# A nanobody against a peptidyl-prolyl isomerase, residue by residue

The target was a peptidyl-prolyl cis-trans isomerase, an enzyme that speeds rotation about the peptide bond preceding proline. Its binding site combined strands, a short helical stretch and several loops.

Target sequence: MAEKLTFTLDTGDGEHKDVVIKLRPDLAPGHVERITELAKEGFYDGVVFHRVIPGFMAQGGDPTGTGMGGSDKPDLKAEFNSEPHTRGTCSMARTQVPDSANSQFFICFDDAEFLDGQYTVWGQVEEGMEHVDALPKGEPPAQPGKIVKATIA

Starting nanobody: EVQLVESGGGLVKPGGSLRLSCAASGFTVSDYVMAWFRQAPGKEREFVSAIFKDGITVYADSVKGRFTISRDNAKNSLYLQMNSLRAEDTAVYYCAANRPPLVGIGEIYWGQGTLVTVSS

Co-folded model of the target and the binder:
């Protein structure tokens, strides 16, 4: 099984910057499988971070860049777990319906304890969190940062 | 009660134009991300265009340069101007609205759709 996901980011300065995420199939096996499948298919390539809220989180994983899209794969059952939402936590976006996650995700900039137990944590940034910090801010940002390439190791 | 009602669909020849409208009630369109999606028979729903609260617009590659999204805040309405129509634009077109919560994906409101047929 894949152990790491690398996002090569473009934050708008013309340089490629790698963010290495440790996958946590021990916490969320179905979500890790989905993320891995989508990354291998090139689904995340070119996808922007369409909501980036300073001090809170960066949200992406929607190829339309609007927050209303996702993959054509079935929605995932929730895999809520006890892993706390802290800086670098990778967690899965959903509607108010628990079993509605699909492809959108967020990376936390800082502690977000009010999310604990209510969202599926699937990974943790191990390297390059400063590059996530550098993503343009906004809802949406005027010039969104994007994933140039998502790769699995 | 949130409602989105599309209109303006119809039969048009290739190369023609149509203007779709979406009348919104129960919310203010300028507070939401407003979008058009379409679904051809037997195919998955696909993104067409969106306009954000701040007026930023985005378009699917397949429609760039041919379609223009706009909104009229006074009429609480969303529009899609479709020019240079092609057979592959044939679909039911849906108006959509979303105001995401602090984190995650908010509820997405959908209209009932309006049929656009591009045929000789």
């Amino acid at each position: 099984m894949a152990e790491k996901l690398t996002f090569t980011l473009d934050t708008g300065d013309g340089e490629h910057k790698d963010v290495v995420i440790k996958l946590r199939p021990d916490l969320a096996p179905g979500h890790v499988e989905r993320i891995t499948e989508l990354a291998k298919e090139g689904f995340y390539d070119g996808v922007v971070f369409h909501r980036v809220i300073p001090g809170f989180m960066a949200q992406g994983g929607d190829p339309t860049g609007t927050g209303m899209g996702g993959s054509d794969k079935p929605d995932l059952k929730a895999e809520f777990n006890s892993e706390p939402h802290t800086r670098g936590t990778c967690s899965m976006a959903r509607t108010q319906v628990p079993d509605s996650a699909n492809s959108q995700f967020f990376i936390c900039f800082d502690d977000a304890e009010f999310l604990d137990g209510q969202y599926t944590v699937w990974g943790q940034v191990e390297e390059g969190m400063e590059h996530v910090d550098a993503l343009p801010k906004g809802e949406p940002p005027a010039q969104p940062g994007k994933i140039v390439k998502a790769t699995i190791a | 009660e949130v409602q989105l009602v599309e209109s303006g669909g119809g039969l048009v020849k290739p190369g023609g134009s149509l203007r779709l409208s979406c009348a919104a009630s129960g919310f203010t369109v300028s507070d939401y991300v407003m979008a058009w999606f379409r679904q051809a028979p037997g195919k998955e729903r696909e993104f067409v265009s969106a306009i954000f609260k701040d007026g930023i617009t985005v378009y699917a590659d397949s429609v760039k340069g041919r379609f223009t999204i706009s909104r009229d805040n006074a009429k609480n309405s969303l529009y899609l101007q479709m020019n240079s129509l092609r057979a592959e634009d044939t679909a039911v077109y849906y108006c959509a609205a979303n105001r995401p919560p602090l984190v995650g994906i908010g509820e997405i409101y959908w209209g009932q759709g309006t049929l656009v047929t591009v045929s000789s």

The strands supplied target residues R51, F56, Q59 and F106, and the helix F114 and L115. The loops included T64 to M68, A93 to T95 and E139 to A142. Numbering runs sequentially along each chain, without an antibody scheme.

All structures and outcomes here were computed, so they are plausible predictions that no measurement has verified.

## CDR3 beside the target's R51

Round 1 changed L to I at position 102 of the binder, and the variant was predicted to bind about as well as the starting design. Both residues hydrogen-bonded through their backbone to the target's R51 and touched its F56. Contact with target F114 disappeared, as did that between binder F37 and target M68, at no apparent cost. Leucine stayed.

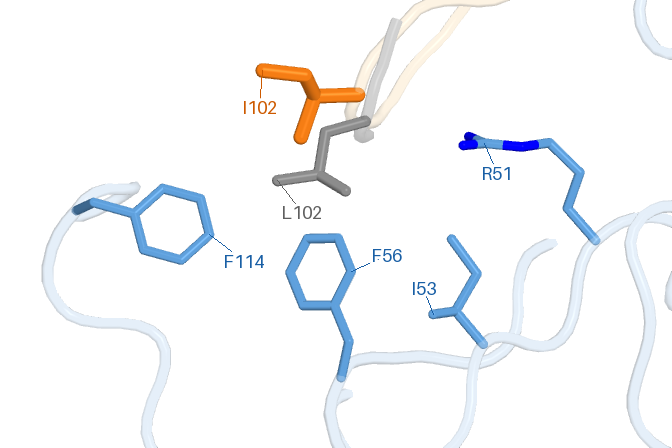
L to I at position 102 near target R51, I53, F56 and F114, with the old side chain gray, the new one orange and target residues blue. Throughout, dashed lines are the polar contacts of just the one model drawn; a bond that most other predictions lack is treated as absent in the text.

Round 2 tried L to R at position 102: predicted binding rose, making this the running best. Arginine kept the backbone bond to target R51 and the contact with F56, but not the one with F114. Isoleucine had done the same, so these contacts did not explain the gain.

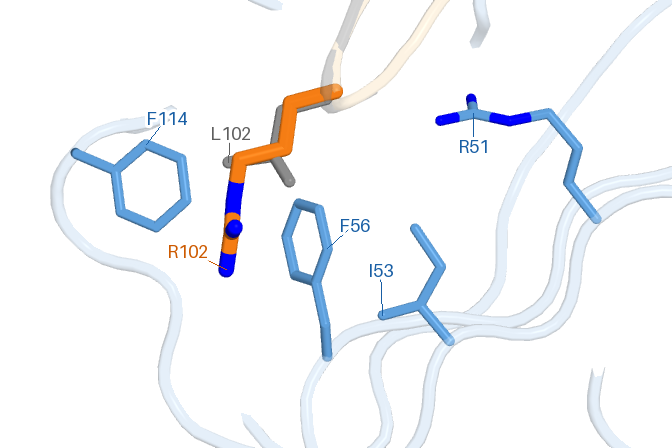
L to R at position 102, with target R51, I53, F56 and F114.

## Around the target's T64 to M68 loop

In round 3, with V to L at position 58, predicted affinity went up. In CDR2, valine had only grazed the target's T64, whereas leucine rested against G65. The longer side chain probably reached the backbone that this glycine left exposed. The change was kept.

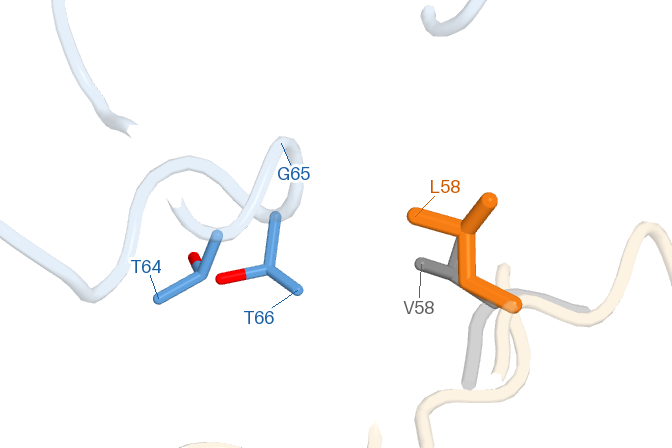
V to L at position 58, with target T64, G65 and T66.

Compared with the running best, round 4's A to V at position 97 was predicted to bind far worse. This CDR3 alanine had just brushed the target's M68. A branched side chain may not have fitted, but the variant gave no reliable pose in which to check. Alanine stayed.

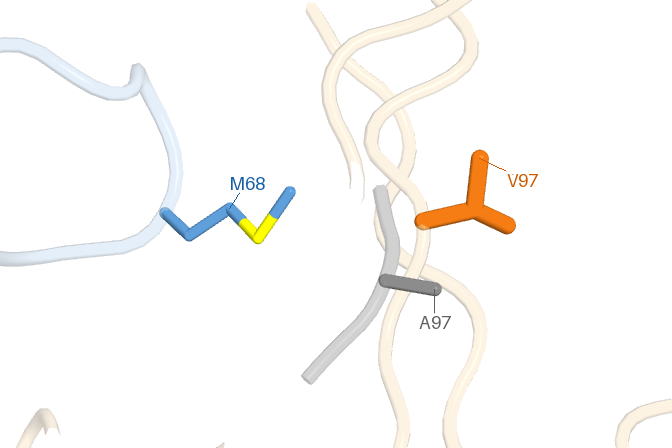
A to V at position 97, with target M68.

Round 5 made N to Q at position 98, and modelled binding improved. Glutamine still lay against target M68 and added a hydrogen bond to the backbone of G67, plausibly thanks to its extra methylene. Elsewhere, binder F37 met target M68, and binder V103 traded target M57 for L115. Binder P100 and R102 lost their packing on target R51 and F56, respectively. Glutamine was carried forward.

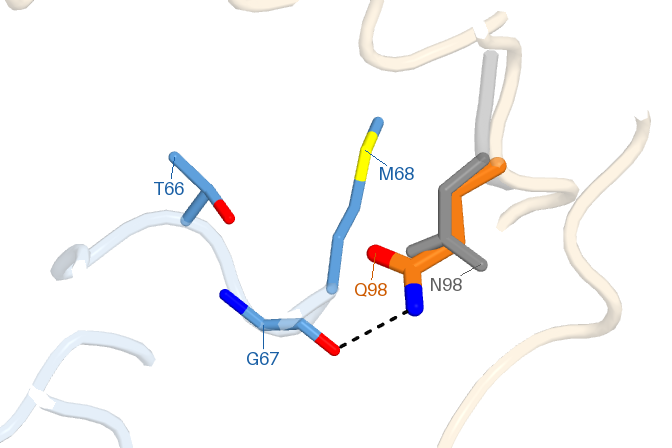
N to Q at position 98, with target T66, G67 and M68.

In round 6, predicted affinity for I to V at position 108 stayed about the same. Either side chain touched the target's M68, suggesting that isoleucine's extra carbon added little. The running best kept isoleucine.

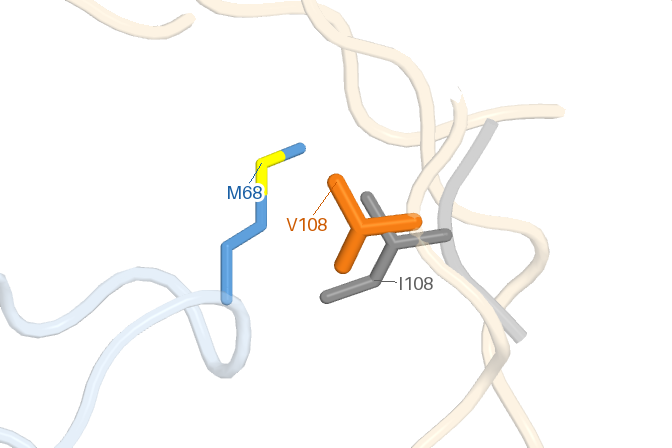
I to V at position 108, with target M68.

Round 7's V to R at position 33 was expected to bind worse than the running best. In CDR1, valine had offered a nonpolar surface to target M68. Arginine gave that up and placed a positive charge near the target's positive R51, so lost packing and repulsion may both have contributed. The change was dropped.

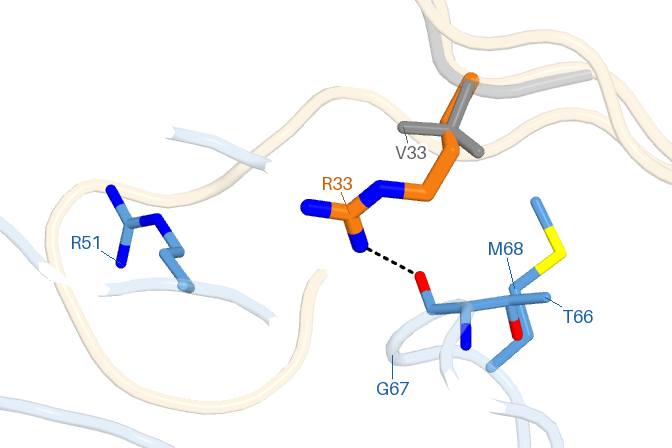
V to R at position 33, with target R51, T66, G67 and M68.

## CDR2 and the tip of CDR3

Round 8 brought D to S at position 54: computed binding went up, and serine joined the running best. Both residues made only glancing contact with target P140, leaving no clear structural explanation. Removing a negative charge near the target's acidic E139 might have helped.

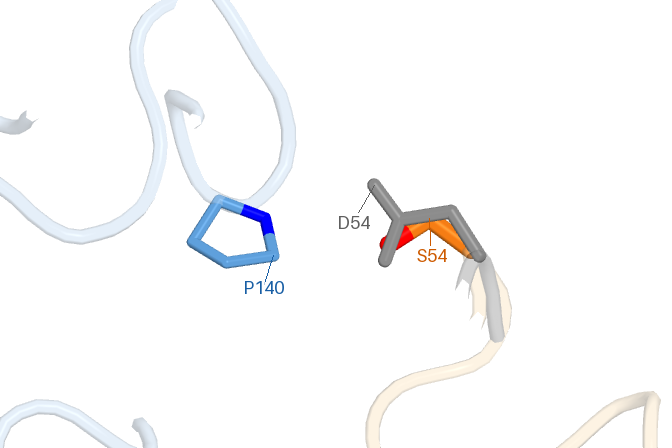
D to S at position 54, with target P140.

In round 9, with G to L at position 104, predicted affinity fell. Leucine kept the backbone hydrogen bond to target Q59 and added packing against M57, Q59, A93, F106 and Y119. However, binder P101 and R102 lost their backbone bonds to target R51, and R102 lost a contact it had by then made with target F114. Accommodating leucine seemingly displaced the neighbouring stretch of CDR3. Glycine stayed.

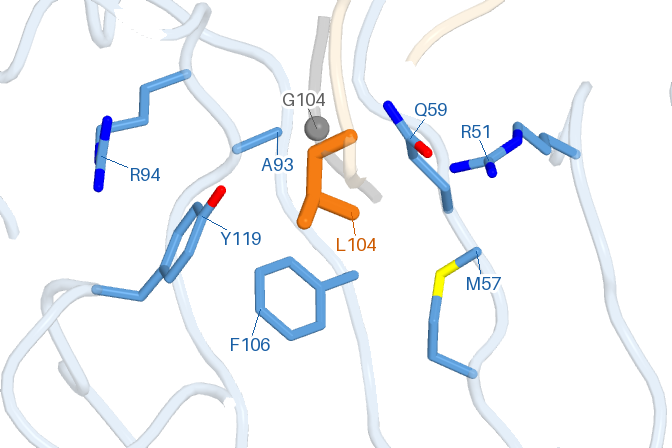
G to L at position 104, with target R51, M57, Q59, A93, R94, F106 and Y119.

Round 10 revisited I to V at position 108, which was predicted to bind about as well as the updated running best. As before, the smaller side chain still reached target M68, and isoleucine was retained.

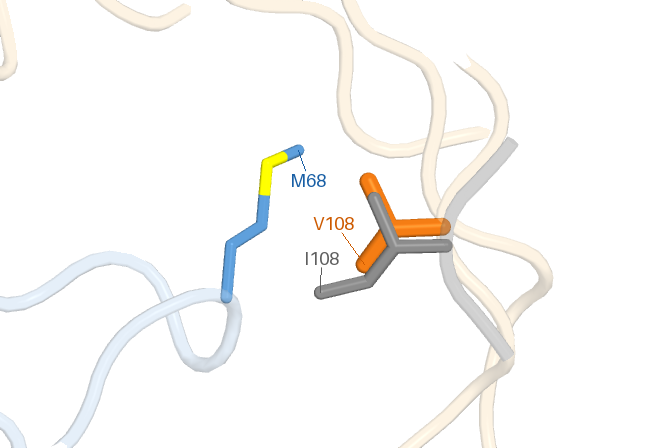
I to V at position 108, beside target M68.

Round 11 tried I to T at position 56: predicted binding dropped. Isoleucine had spanned the target's P140 and A142, while threonine touched only P140. A shorter, more polar side chain probably covered this nonpolar patch less well, and it was not adopted.

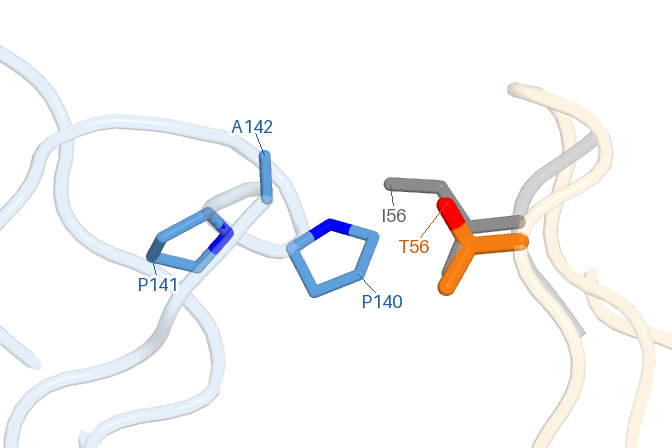
I to T at position 56, with target P140, P141 and A142.

In round 12, predicted affinity for G to A at position 104 fell steeply. Alanine preserved the backbone bond to target Q59 and gained contacts with A93 and Y119, which did not account for the loss. Since a methyl group cost more than leucine had, bulk alone was an unlikely cause. The loop may have needed a backbone shape that glycine adopts most easily. Glycine again stayed.

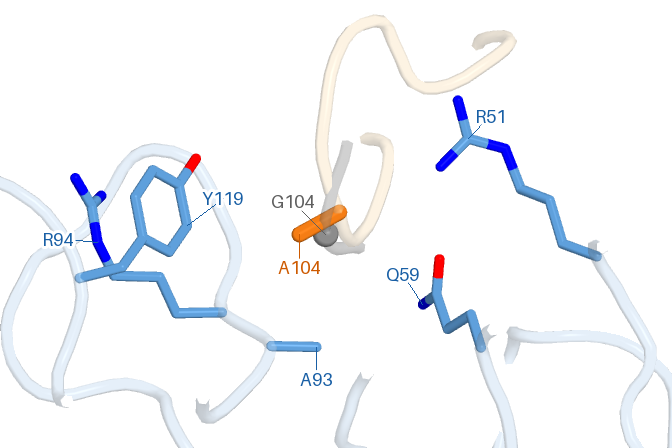
G to A at position 104, with target R51, Q59, A93, R94 and Y119.

Against the running best, round 13's F to L at position 52 was predicted to bind far worse. Leucine touched target T66 and P140, just as phenylalanine had, but binder I56 slipped off target P140 and binder V103 off target L115. The broad aromatic ring may have helped seat the nanobody across both target loops. Phenylalanine was kept.

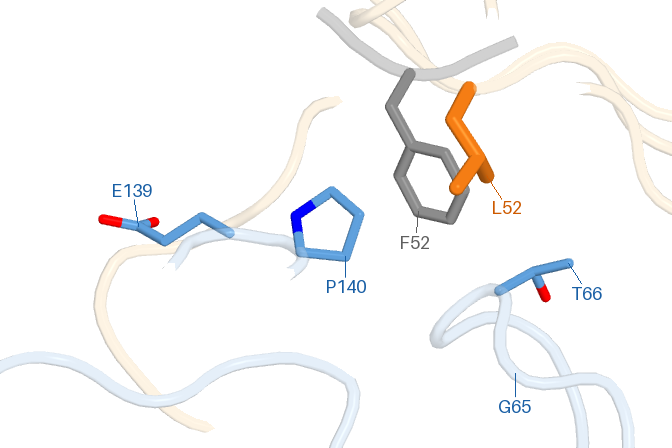
F to L at position 52, with target G65, T66, E139 and P140.

## The flanks of CDR3

Round 14 made R to N at position 102: modelled binding was essentially flat, and arginine stayed. The backbone bond to target R51 survived, although contact with F114 went and binder V103 left target F106. With arginine ahead of leucine and asparagine level with arginine, this position seemed to prefer polarity without requiring a charge.

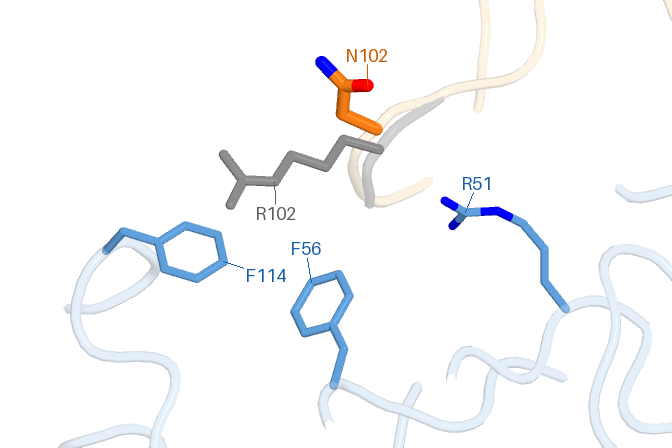
R to N at position 102, with target R51, F56 and F114.

In round 15, with I to L at position 108, predicted affinity held about steady. Leucine lay against target M68 as isoleucine and valine had, perhaps because flexible methionine adapts to different nonpolar shapes. The running best was unchanged.

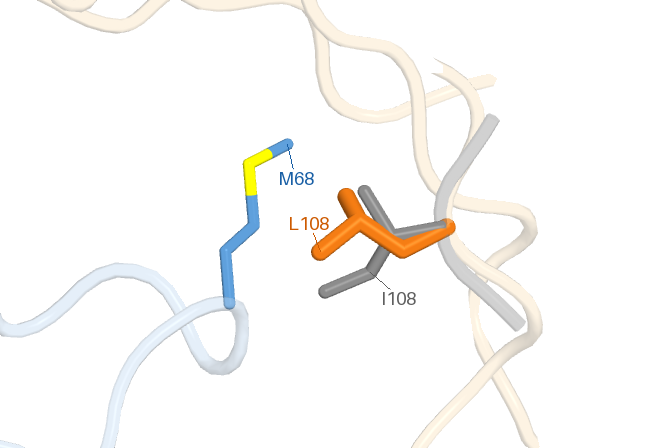
I to L at position 108, with target M68.

Round 16's P to D at position 101 was predicted to bind worse than the running best. Aspartate kept the backbone bond to target R51 but lost proline's packing against it, and no salt bridge appeared despite the opposite charges. Binder R102 also lost touch with target F114. Proline, which likely stiffened the loop as well, remained.

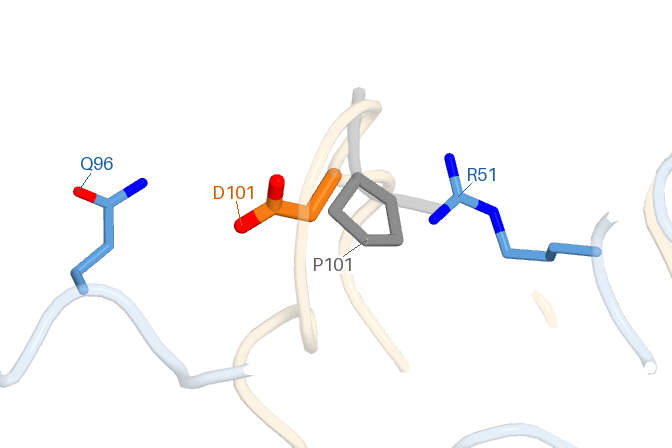
P to D at position 101, with target R51 and Q96.

## The whole interface

The best design overall was the one from round 8, combining D to S at position 54, V to L at position 58, N to Q at position 98 and L to R at position 102. It was predicted to bind far better than the start, with a confidently modelled interface.

Final nanobody: EVQLVESGGGLVKPGGSLRLSCAASGFTVSDYVMAWFRQAPGKEREFVSAIFKSGITLYADSVKGRFTISRDNAKNSLYLQMNSLRAEDTAVYYCAAQRPPRVGIGEIYWGQGTLVTVSS

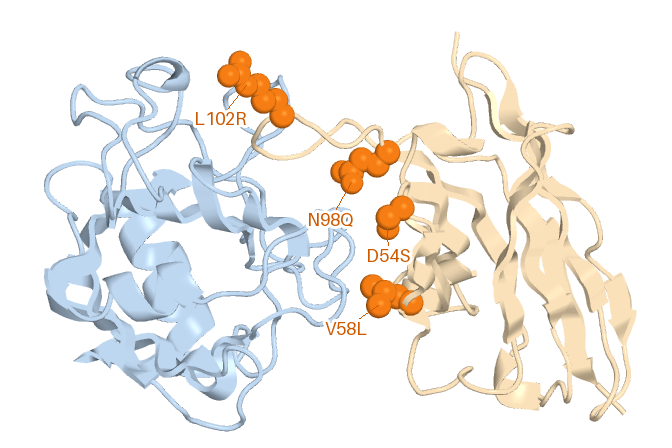
The final complex, with the target pale blue, the binder pale orange and side chains that differ from the start as orange spheres.

For this target, the predictions favored a CDR3 that hydrogen-bonds through its backbone: binder positions 101 and 102 to target R51, 104 to target Q59, and 105 to target R94. That arrangement worked best with proline at 101, a polar residue at 102 and glycine at 104. Binder V103 sat among target F56, F106, L115 and Y119, and binder I105 lay along target A93 to T95, though neither was varied.

Around the target's M68 loop, the predictions favored nonpolar binder residues, with valine at 33, leucine at 58, a small alanine at 97 and any of isoleucine, valine or leucine at 108. Glutamine at 98 added a bond to that loop's backbone. Toward target P140, they favored an aromatic ring at binder position 52, serine over aspartate at 54 and isoleucine at 56.

They argued against positive charge at 33, added bulk at 97, aspartate at 101 and smaller residues at 52 or 56. They also argued against a side chain at 104, even one that made new contacts.